Side-chain substitutions in a minibinder against a phage DUF3168 protein

The surface covered by the binder ran from the target's N-terminal tail, along a helix, and across neighbouring strands and loops, with hydrophobic side chains in the middle and charged ones around them. The target was the DUF3168 domain-containing protein of Siphoviridae sp. ct9GL2, and the binder was a 70-residue minibinder that faced it with its first and third helices.

Target sequence: MTQPKTILSAGIAIRHLITQSAAVQGITRKVFPVVVDEAVLPYVVYRRAALAQVPVKGLPGASQAQVEVACFAKDYGESVRLAEAVNAALDGQSLTLPGGLTLRSCRYVDGEEGWQDDAYMQRLVYDVRI

Starting binder sequence: SSDEEAEREAIALLMRIYRRAKRFAKRQGPNLTRETAEAFLDRELAGVEDPIERWWIRDQMEDEFHQLLD

The predicted pose of the binder on its target:
């Protein structure tokens, strides 16, 4: 029996929630870790920004992560609609995956608009407990 | 840290398999089926021991093949 990799857990759980959303799927199925190579807009990129062990009474081994989720689209309105769909899929959610990987909580904490690589970008930031 | 290096290596592997999947699909053209895509993924993932990593990579590639098959 193989234990899940803790460092990957936050990103894998975040990706799963995003890709299971019908609202997101209606806009794009392209969801990539960290970087994307030659993908067609629109798409979503996620990146674990931080990971720390958090001492919580009764919950040994708990970790807190910060995950950034960037939504790219060729026009501004589409970038906003994609970000809204992603946030609806993630904010306030929890998840248990096979093999014991858990997402205990996911909370929206920040957002930023941008323009990058000839695309509109909406960056969402989540505090994640795993 | 060694954990962050392991994470980067896993992501790099995922992206290498993603690029190979795109090339495989292009070479298959109209011969691409769910069955040939599954066989391709079984071969690419044969050496990946961690079941969560295997699931993660397969799920990513199935999303890509789904877009091409539909």
């Amino acid at each position: 029996m193989t234990q899940p990799k803790t460092i990957l857990s936050a990103g894998i759980a975040i990706r799963h929630l995003i890709t299971q959303s019908a609202a997101v799927q209606g806009i794009t199925r392209k969801v990539f870790p960290v970087v994307v190579d030659e993908a067609v807009l629109p798409y979503v990129v996620y990146r674990r920004a931080a990971l720390a062990q958090v001492p919580v009474k009764g919950l040994p081994g708990a970790s807190q992560a910060q995950v950034e989720v960037a939504c790219f689209a060729k026009d501004y309105g589409e970038s906003v609609r994609l970000a809204e769909a992603v946030n609806a899929a993630l904010d306030g959610q929890s998840l248990t995956l096979p093999g014991g990987l858990t997402l205990r909580s996911c909370r929206y904490v920040d957002g930023e608009e941008g323009w990058q690589d000839d695309a509109y970008m909406q960056r969402l930031v989540y505090d994640v407990r795993i | 840290s060694s954990d962050e290096e392991a994470e980067r290596e896993a992501i790099a592997l995922l992206m290498r398999i993603y690029r190979r999947a795109k090339r495989f699909a292009k070479r298959q053209g109209p011969n691409l089926t769910r069955e040939t895509a599954e066989a391709f993924l079984d071969r690419e993932l044969a050496g990946v021991e961690d079941p969560i990593e295997r699931w993660w990579i397969r799920d990513q590639m199935e999303d890509e093949f789904h877009q091409l098959l539909d």

All structures and outcomes here reflect a computer model's view of the interface, not laboratory measurements. Each candidate carried one substitution and was compared with the template, meaning the best design up to that point. The starting binder was the first template.

The first candidate carried Glu53Gln, in the binder's third helix, where the glutamate formed a salt bridge with Lys5 in the target's tail. The substitution was predicted to weaken binding greatly, and the complex could not be modelled reliably. Glutamine is about the size of glutamate but uncharged, which suggests that the negative charge mattered.

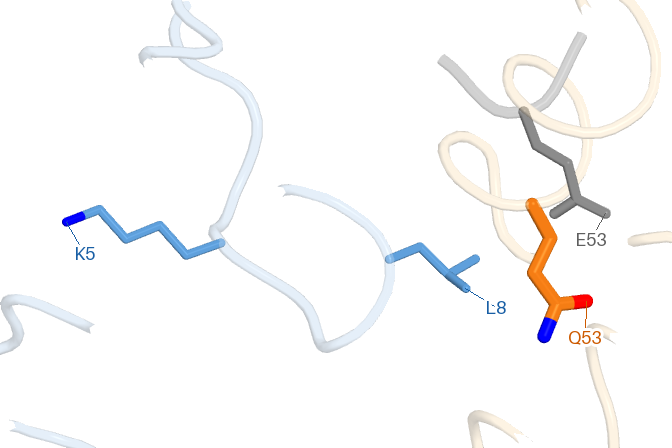
Glu53Gln beside target Lys5 and Leu8, with the old side chain in gray, the new one in orange and target residues in blue. In every panel, a dashed line is a polar contact in that particular model; the discussion ignores those that don't recur across predictions.

Glu64Asp altered another acid in the same helix, this one paired with Lys30 on a target strand. The candidate was a far poorer predicted binder, with no trustworthy placement on the target. Aspartate keeps the charge but is one methylene shorter, so it may have been unable to reach the lysine. It is also less favorable in a helix.

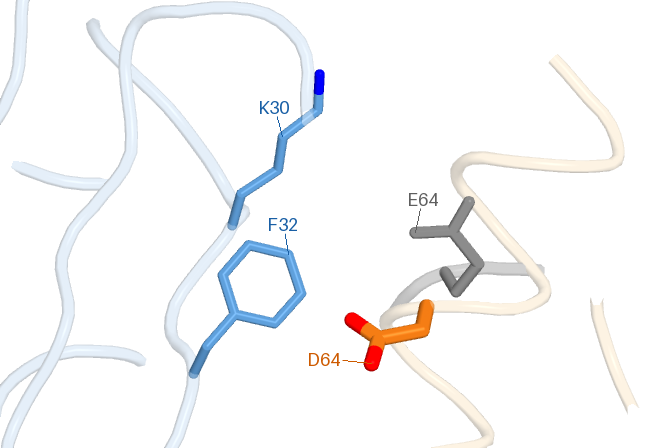
Glu64Asp with target Lys30 and Phe32.

In the binder's first helix, Tyr18His replaced a ring that lay against target Phe32. This was predicted to be strongly deleterious, and the binder's position became uncertain. Histidine is aromatic too, but smaller and more polar, and probably made a poor partner for the hydrophobic phenylalanine.

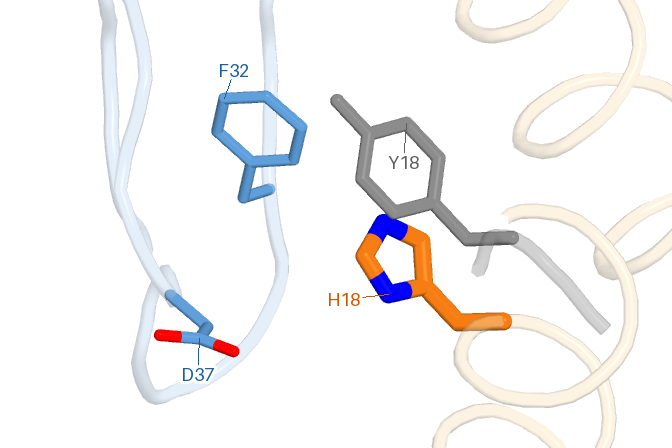
Tyr18His with target Phe32 and Asp37.

Glu53Ala put a methyl group in place of the side chain that bridged to target Lys5. The result was expected to be a much weaker binder, and no dependable complex emerged. Alanine suits helices well, so the missing interaction was a likelier cause than a disturbed helix.

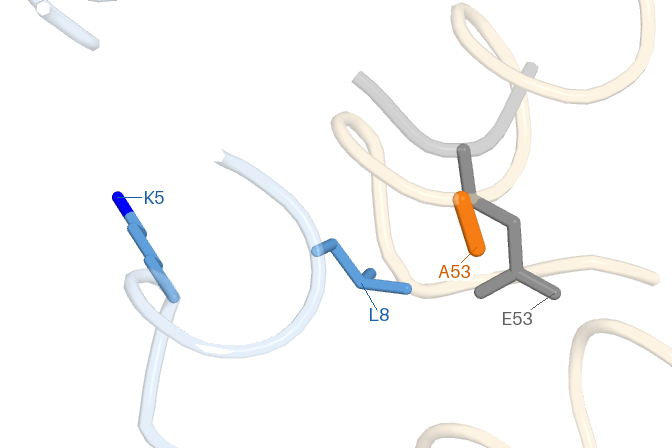
Glu53Ala with target Lys5 and Leu8.

Trp56Val lay at the centre of the interface, where the binder's tryptophan rested on target Leu8, Ile12 and Pro33 and hydrogen-bonded to Tyr46. Predicted binding fell sharply, and the model could not settle on an arrangement of the two proteins. Valine is hydrophobic, but its short, branched side chain was probably too small to span this patch. The starting binder was therefore still the template.

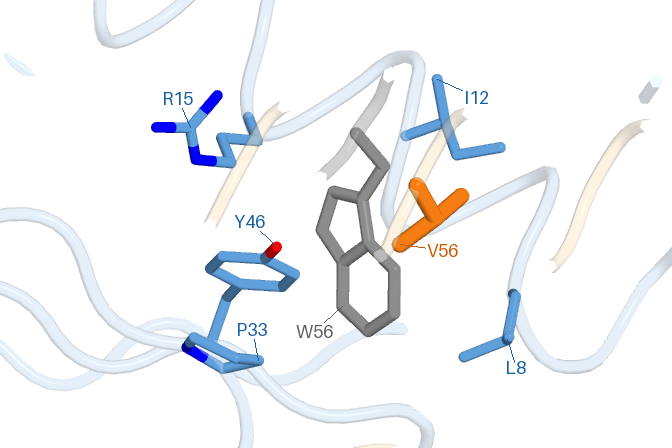
Trp56Val among target Leu8, Ile12, Arg15, Pro33 and Tyr46.

Next door, Trp55Tyr changed a residue that leaned on Ile12 and His16 of the target helix. This substitution was predicted to strengthen binding. The tyrosine kept the contact with Ile12 but not with His16. Elsewhere, binder Ala6, Ile11 and Asp50 gained contacts with target Lys5, Val34 and Pro4, respectively, while binder His66 lost touch with target Arg29. The smaller ring may have let the binder seat itself a little differently. This candidate became the template.

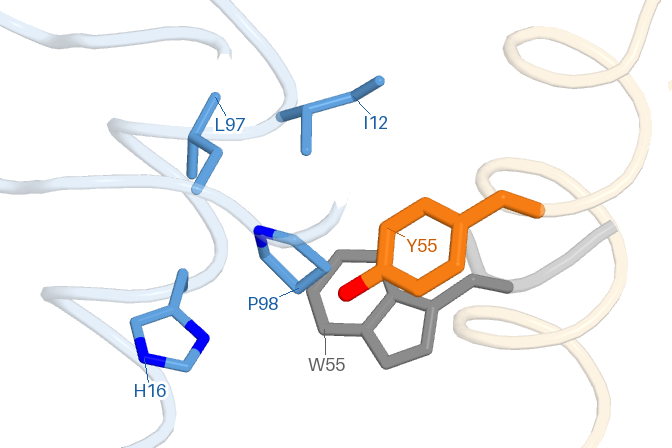
Trp55Tyr with target Ile12, His16, Leu97 and Pro98.

Glu53Ala was then tried on the Tyr55 template, in which the glutamate both lay against target Lys5 and formed a salt bridge with it. It was again predicted to be highly deleterious, leaving no credible model of the complex. The gain from Tyr55 apparently could not make up for losing this link to the tail.

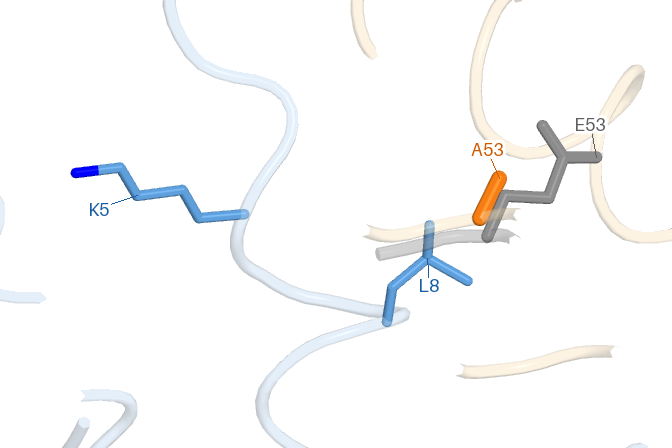
Glu53Ala in the Tyr55 template, with target Lys5 and Leu8.

Gln60Phe replaced a third-helix residue that touched target Arg15 and Phe32 and hydrogen-bonded to Arg15 and the backbone of Val31. The candidate was a poorer predicted binder. Phenylalanine still touched Arg15 and Phe32, but its ring could make neither hydrogen bond. The hydrogen bonds from binder Trp56 to target Tyr46 and from binder Asp59 to target Arg15, the latter involving backbone, also disappeared, while binder Arg19 settled against target Asp37. Hydrophobic bulk seemed a poor exchange for the glutamine's polar interactions.

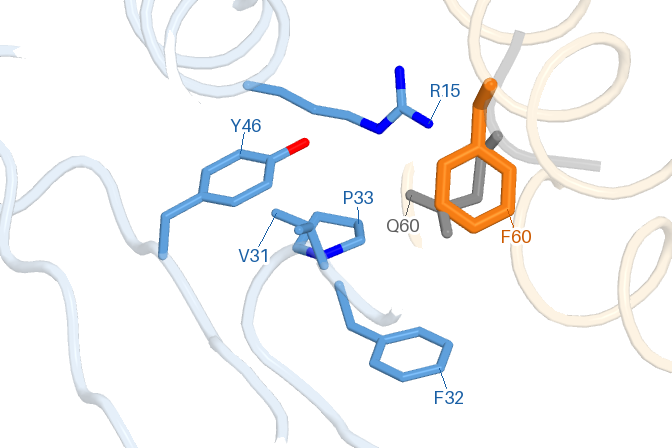
Gln60Phe among target Arg15, Val31, Phe32, Pro33 and Tyr46.

Glu53Gly removed the side chain facing target Lys5 altogether. Binding was predicted to weaken severely. The glycine only grazed target Leu8, and the binder shifted. Its Met15 met target Val34 and its Tyr18 and Gln60 met Pro33, but its Ala6, Ala10 and Ile11 came away from Lys5, Leu8 and Val34. The shift suggests that Glu53 helped hold the binder in register, although glycine may also have loosened the helix.

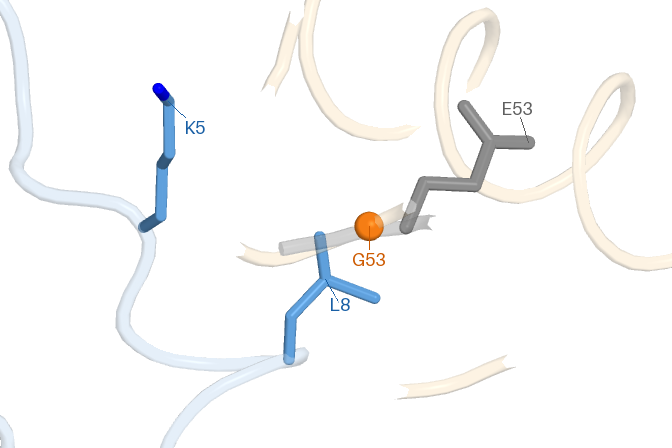
Glu53Gly with target Lys5 and Leu8.

Ile11Val trimmed a first-helix side chain that touched Val34 in a target loop. The change was predicted to be neutral. Valine still reached Val34, while binder Glu53 gained a contact with target Leu8 and binder Ala6 lost its contact with Lys5. The slightly smaller hydrophobic residue appeared to do the same job, and the template kept Ile11.

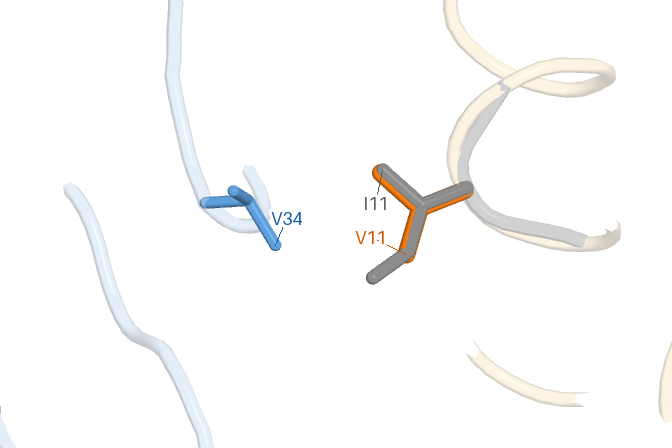
Ile11Val with target Val34.

Near the binder's N terminus, Glu4Ile replaced a glutamate that formed a salt bridge with Arg48 on a target strand. Predicted binding was essentially unchanged, so the substitution was not carried forward. The isoleucine made only glancing contact with target Ile7 and Arg48. This salt bridge may have been dispensable because it lay at the edge of the interface and binder Glu7 also paired with Arg48.

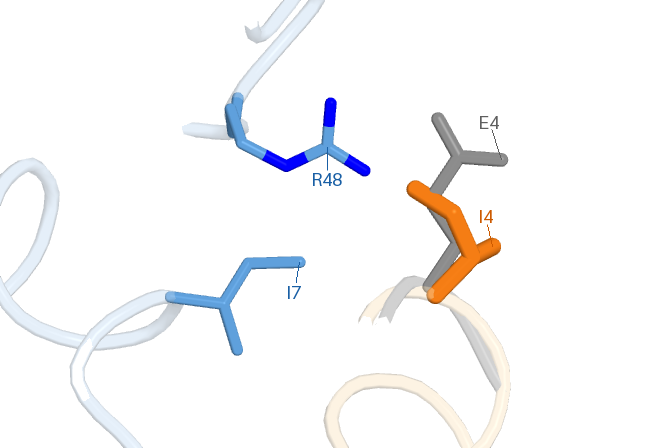
Glu4Ile with target Ile7 and Arg48.

Glu53Gln was also tried on the Tyr55 template, putting an amide where the acid met target Lys5. The candidate was expected to be a far weaker binder, and it could not be placed with any certainty. With glutamine, alanine and glycine all faring badly, the lost charge was the simplest shared explanation.

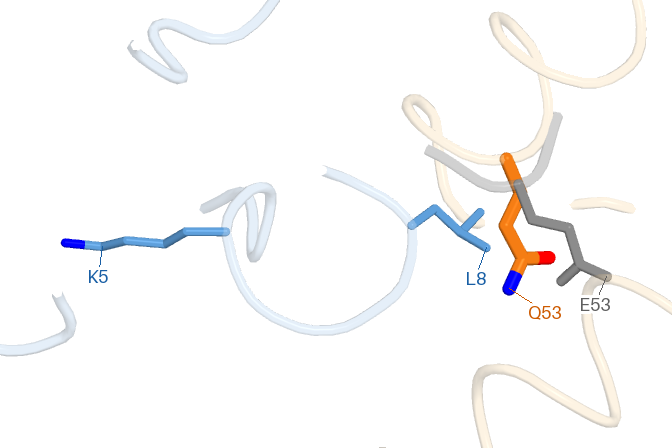
Glu53Gln in the Tyr55 template, with target Lys5 and Leu8.

Glu7Leu changed a first-helix residue that lay against target Ile7 and Arg48 and formed a salt bridge with the arginine. It was predicted to weaken binding substantially. Leucine kept the contact with Ile7 but no longer engaged Arg48. Binder Ala6 also left target Lys5, while binder Glu53 gained a contact with Leu8. The comparison with Glu4Ile suggests that Glu7 was the arginine's more important partner, and that two salt bridges to one residue need not be equally valuable.

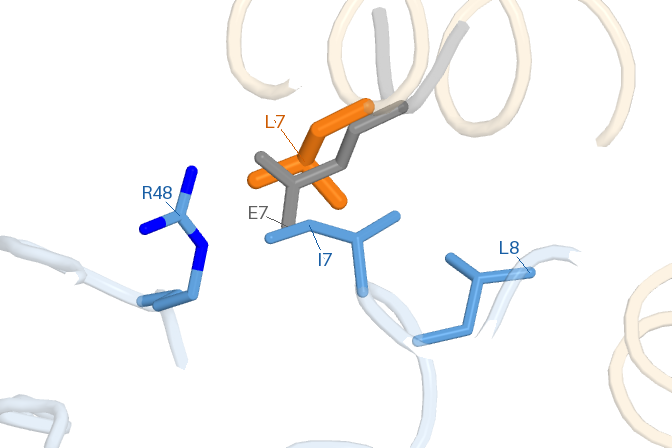
Glu7Leu with target Ile7, Leu8 and Arg48.

Toward the end of the third helix, Gln67Glu altered a residue that touched target Arg29 and Lys30, hydrogen-bonding to the backbone of the former and to the latter. The candidate was predicted to bind about as well as the template. The glutamate formed a salt bridge with Lys30 in place of those contacts, and binder Asp70 lost its salt bridge with Arg29. The gain and losses plausibly cancelled, and Gln67 stayed.

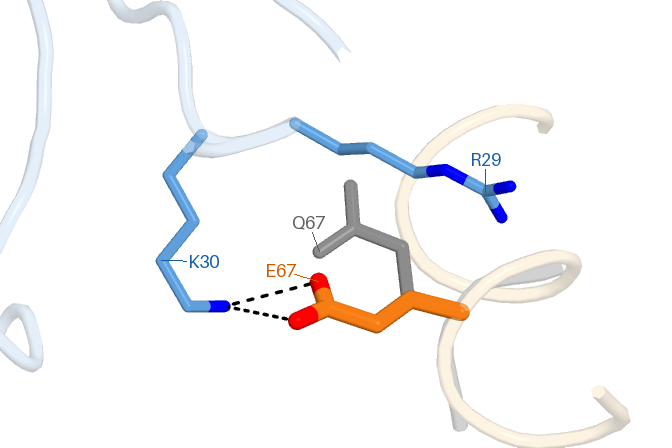
Gln67Glu with target Arg29 and Lys30.

Trp56Phe returned to the central tryptophan, which covered target Leu8, Ile12 and Pro33 and hydrogen-bonded to Tyr46. This candidate was a better predicted binder. Phenylalanine kept the hydrophobic contacts and gave up the bond to Tyr46. Binder Tyr55 gained a hydrogen bond to target His16, while the backbone hydrogen bond between binder Asp59 and target Arg15 was lost. Taken with the valine result, this suggests that the site needed a broad hydrophobic ring more than a hydrogen-bond donor, and that the more compact ring fitted better. The design carrying Trp55Tyr/Trp56Phe became the template.

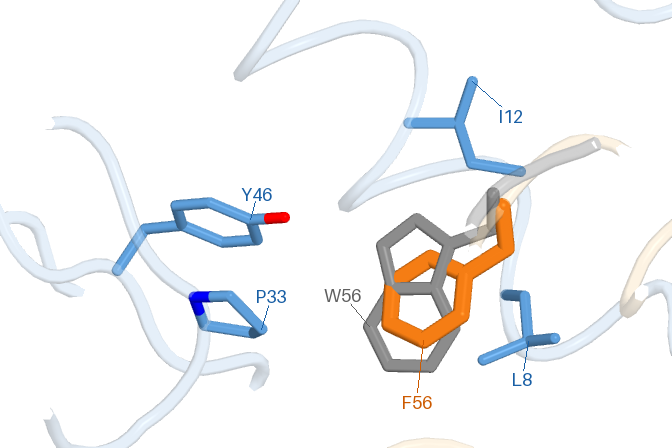
Trp56Phe among target Leu8, Ile12, Pro33 and Tyr46.

On that template, Glu7Pro replaced the glutamate that touched target Ile7 and bridged to Arg48. The substitution was predicted to be severely deleterious, and the model gave no reliable bound structure. Like leucine, proline has no charge to offer the arginine, and it probably also distorted the first helix because its backbone nitrogen cannot donate a hydrogen bond.

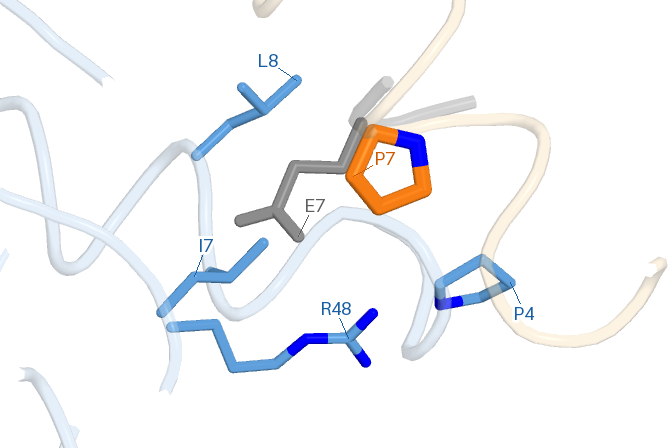
Glu7Pro with target Pro4, Ile7, Leu8 and Arg48.

The best design overall was Trp55Tyr/Trp56Phe. It was expected to be a much stronger binder than the starting design, and its interface was modelled with confidence.

Final binder sequence: SSDEEAEREAIALLMRIYRRAKRFAKRQGPNLTRETAEAFLDRELAGVEDPIERYFIRDQMEDEFHQLLD

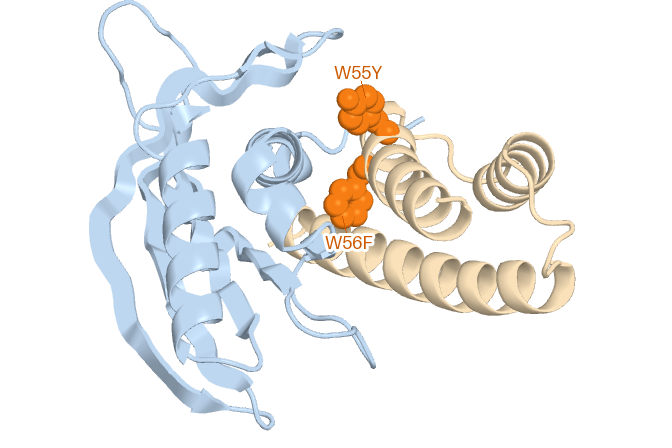
The whole final complex, with the target in pale blue, the binder in pale orange and the substituted side chains Tyr55 and Phe56 as orange spheres.

Against this target, the predictions favored a hydrophobic centre of well-fitted aromatic rings. Phenylalanine at binder position 56 covered target Leu8, Ile12 and Pro33, and tyrosine at 55 met Ile12 and His16. Both were preferred to tryptophan, though valine at 56 appeared too small. Binder Tyr18 was preferred to histidine against target Phe32, while either isoleucine or valine served at position 11.

Around that centre, the predictions favored glutamates at binder positions 7, 53 and 64, facing target Arg48, Lys5 and Lys30, and a hydrogen-bonding glutamine at 60, facing Arg15 and the Val31 backbone. Positions 4 and 67 tolerated the substitutions tried. The changes to avoid, by these predictions, were removing the charge at 7 or 53, shortening the acid at 64, shrinking the side chain at 18 to histidine or at 56 to valine, placing a hydrophobic ring at 60, and putting proline or glycine at the helical positions that carry key salt bridges.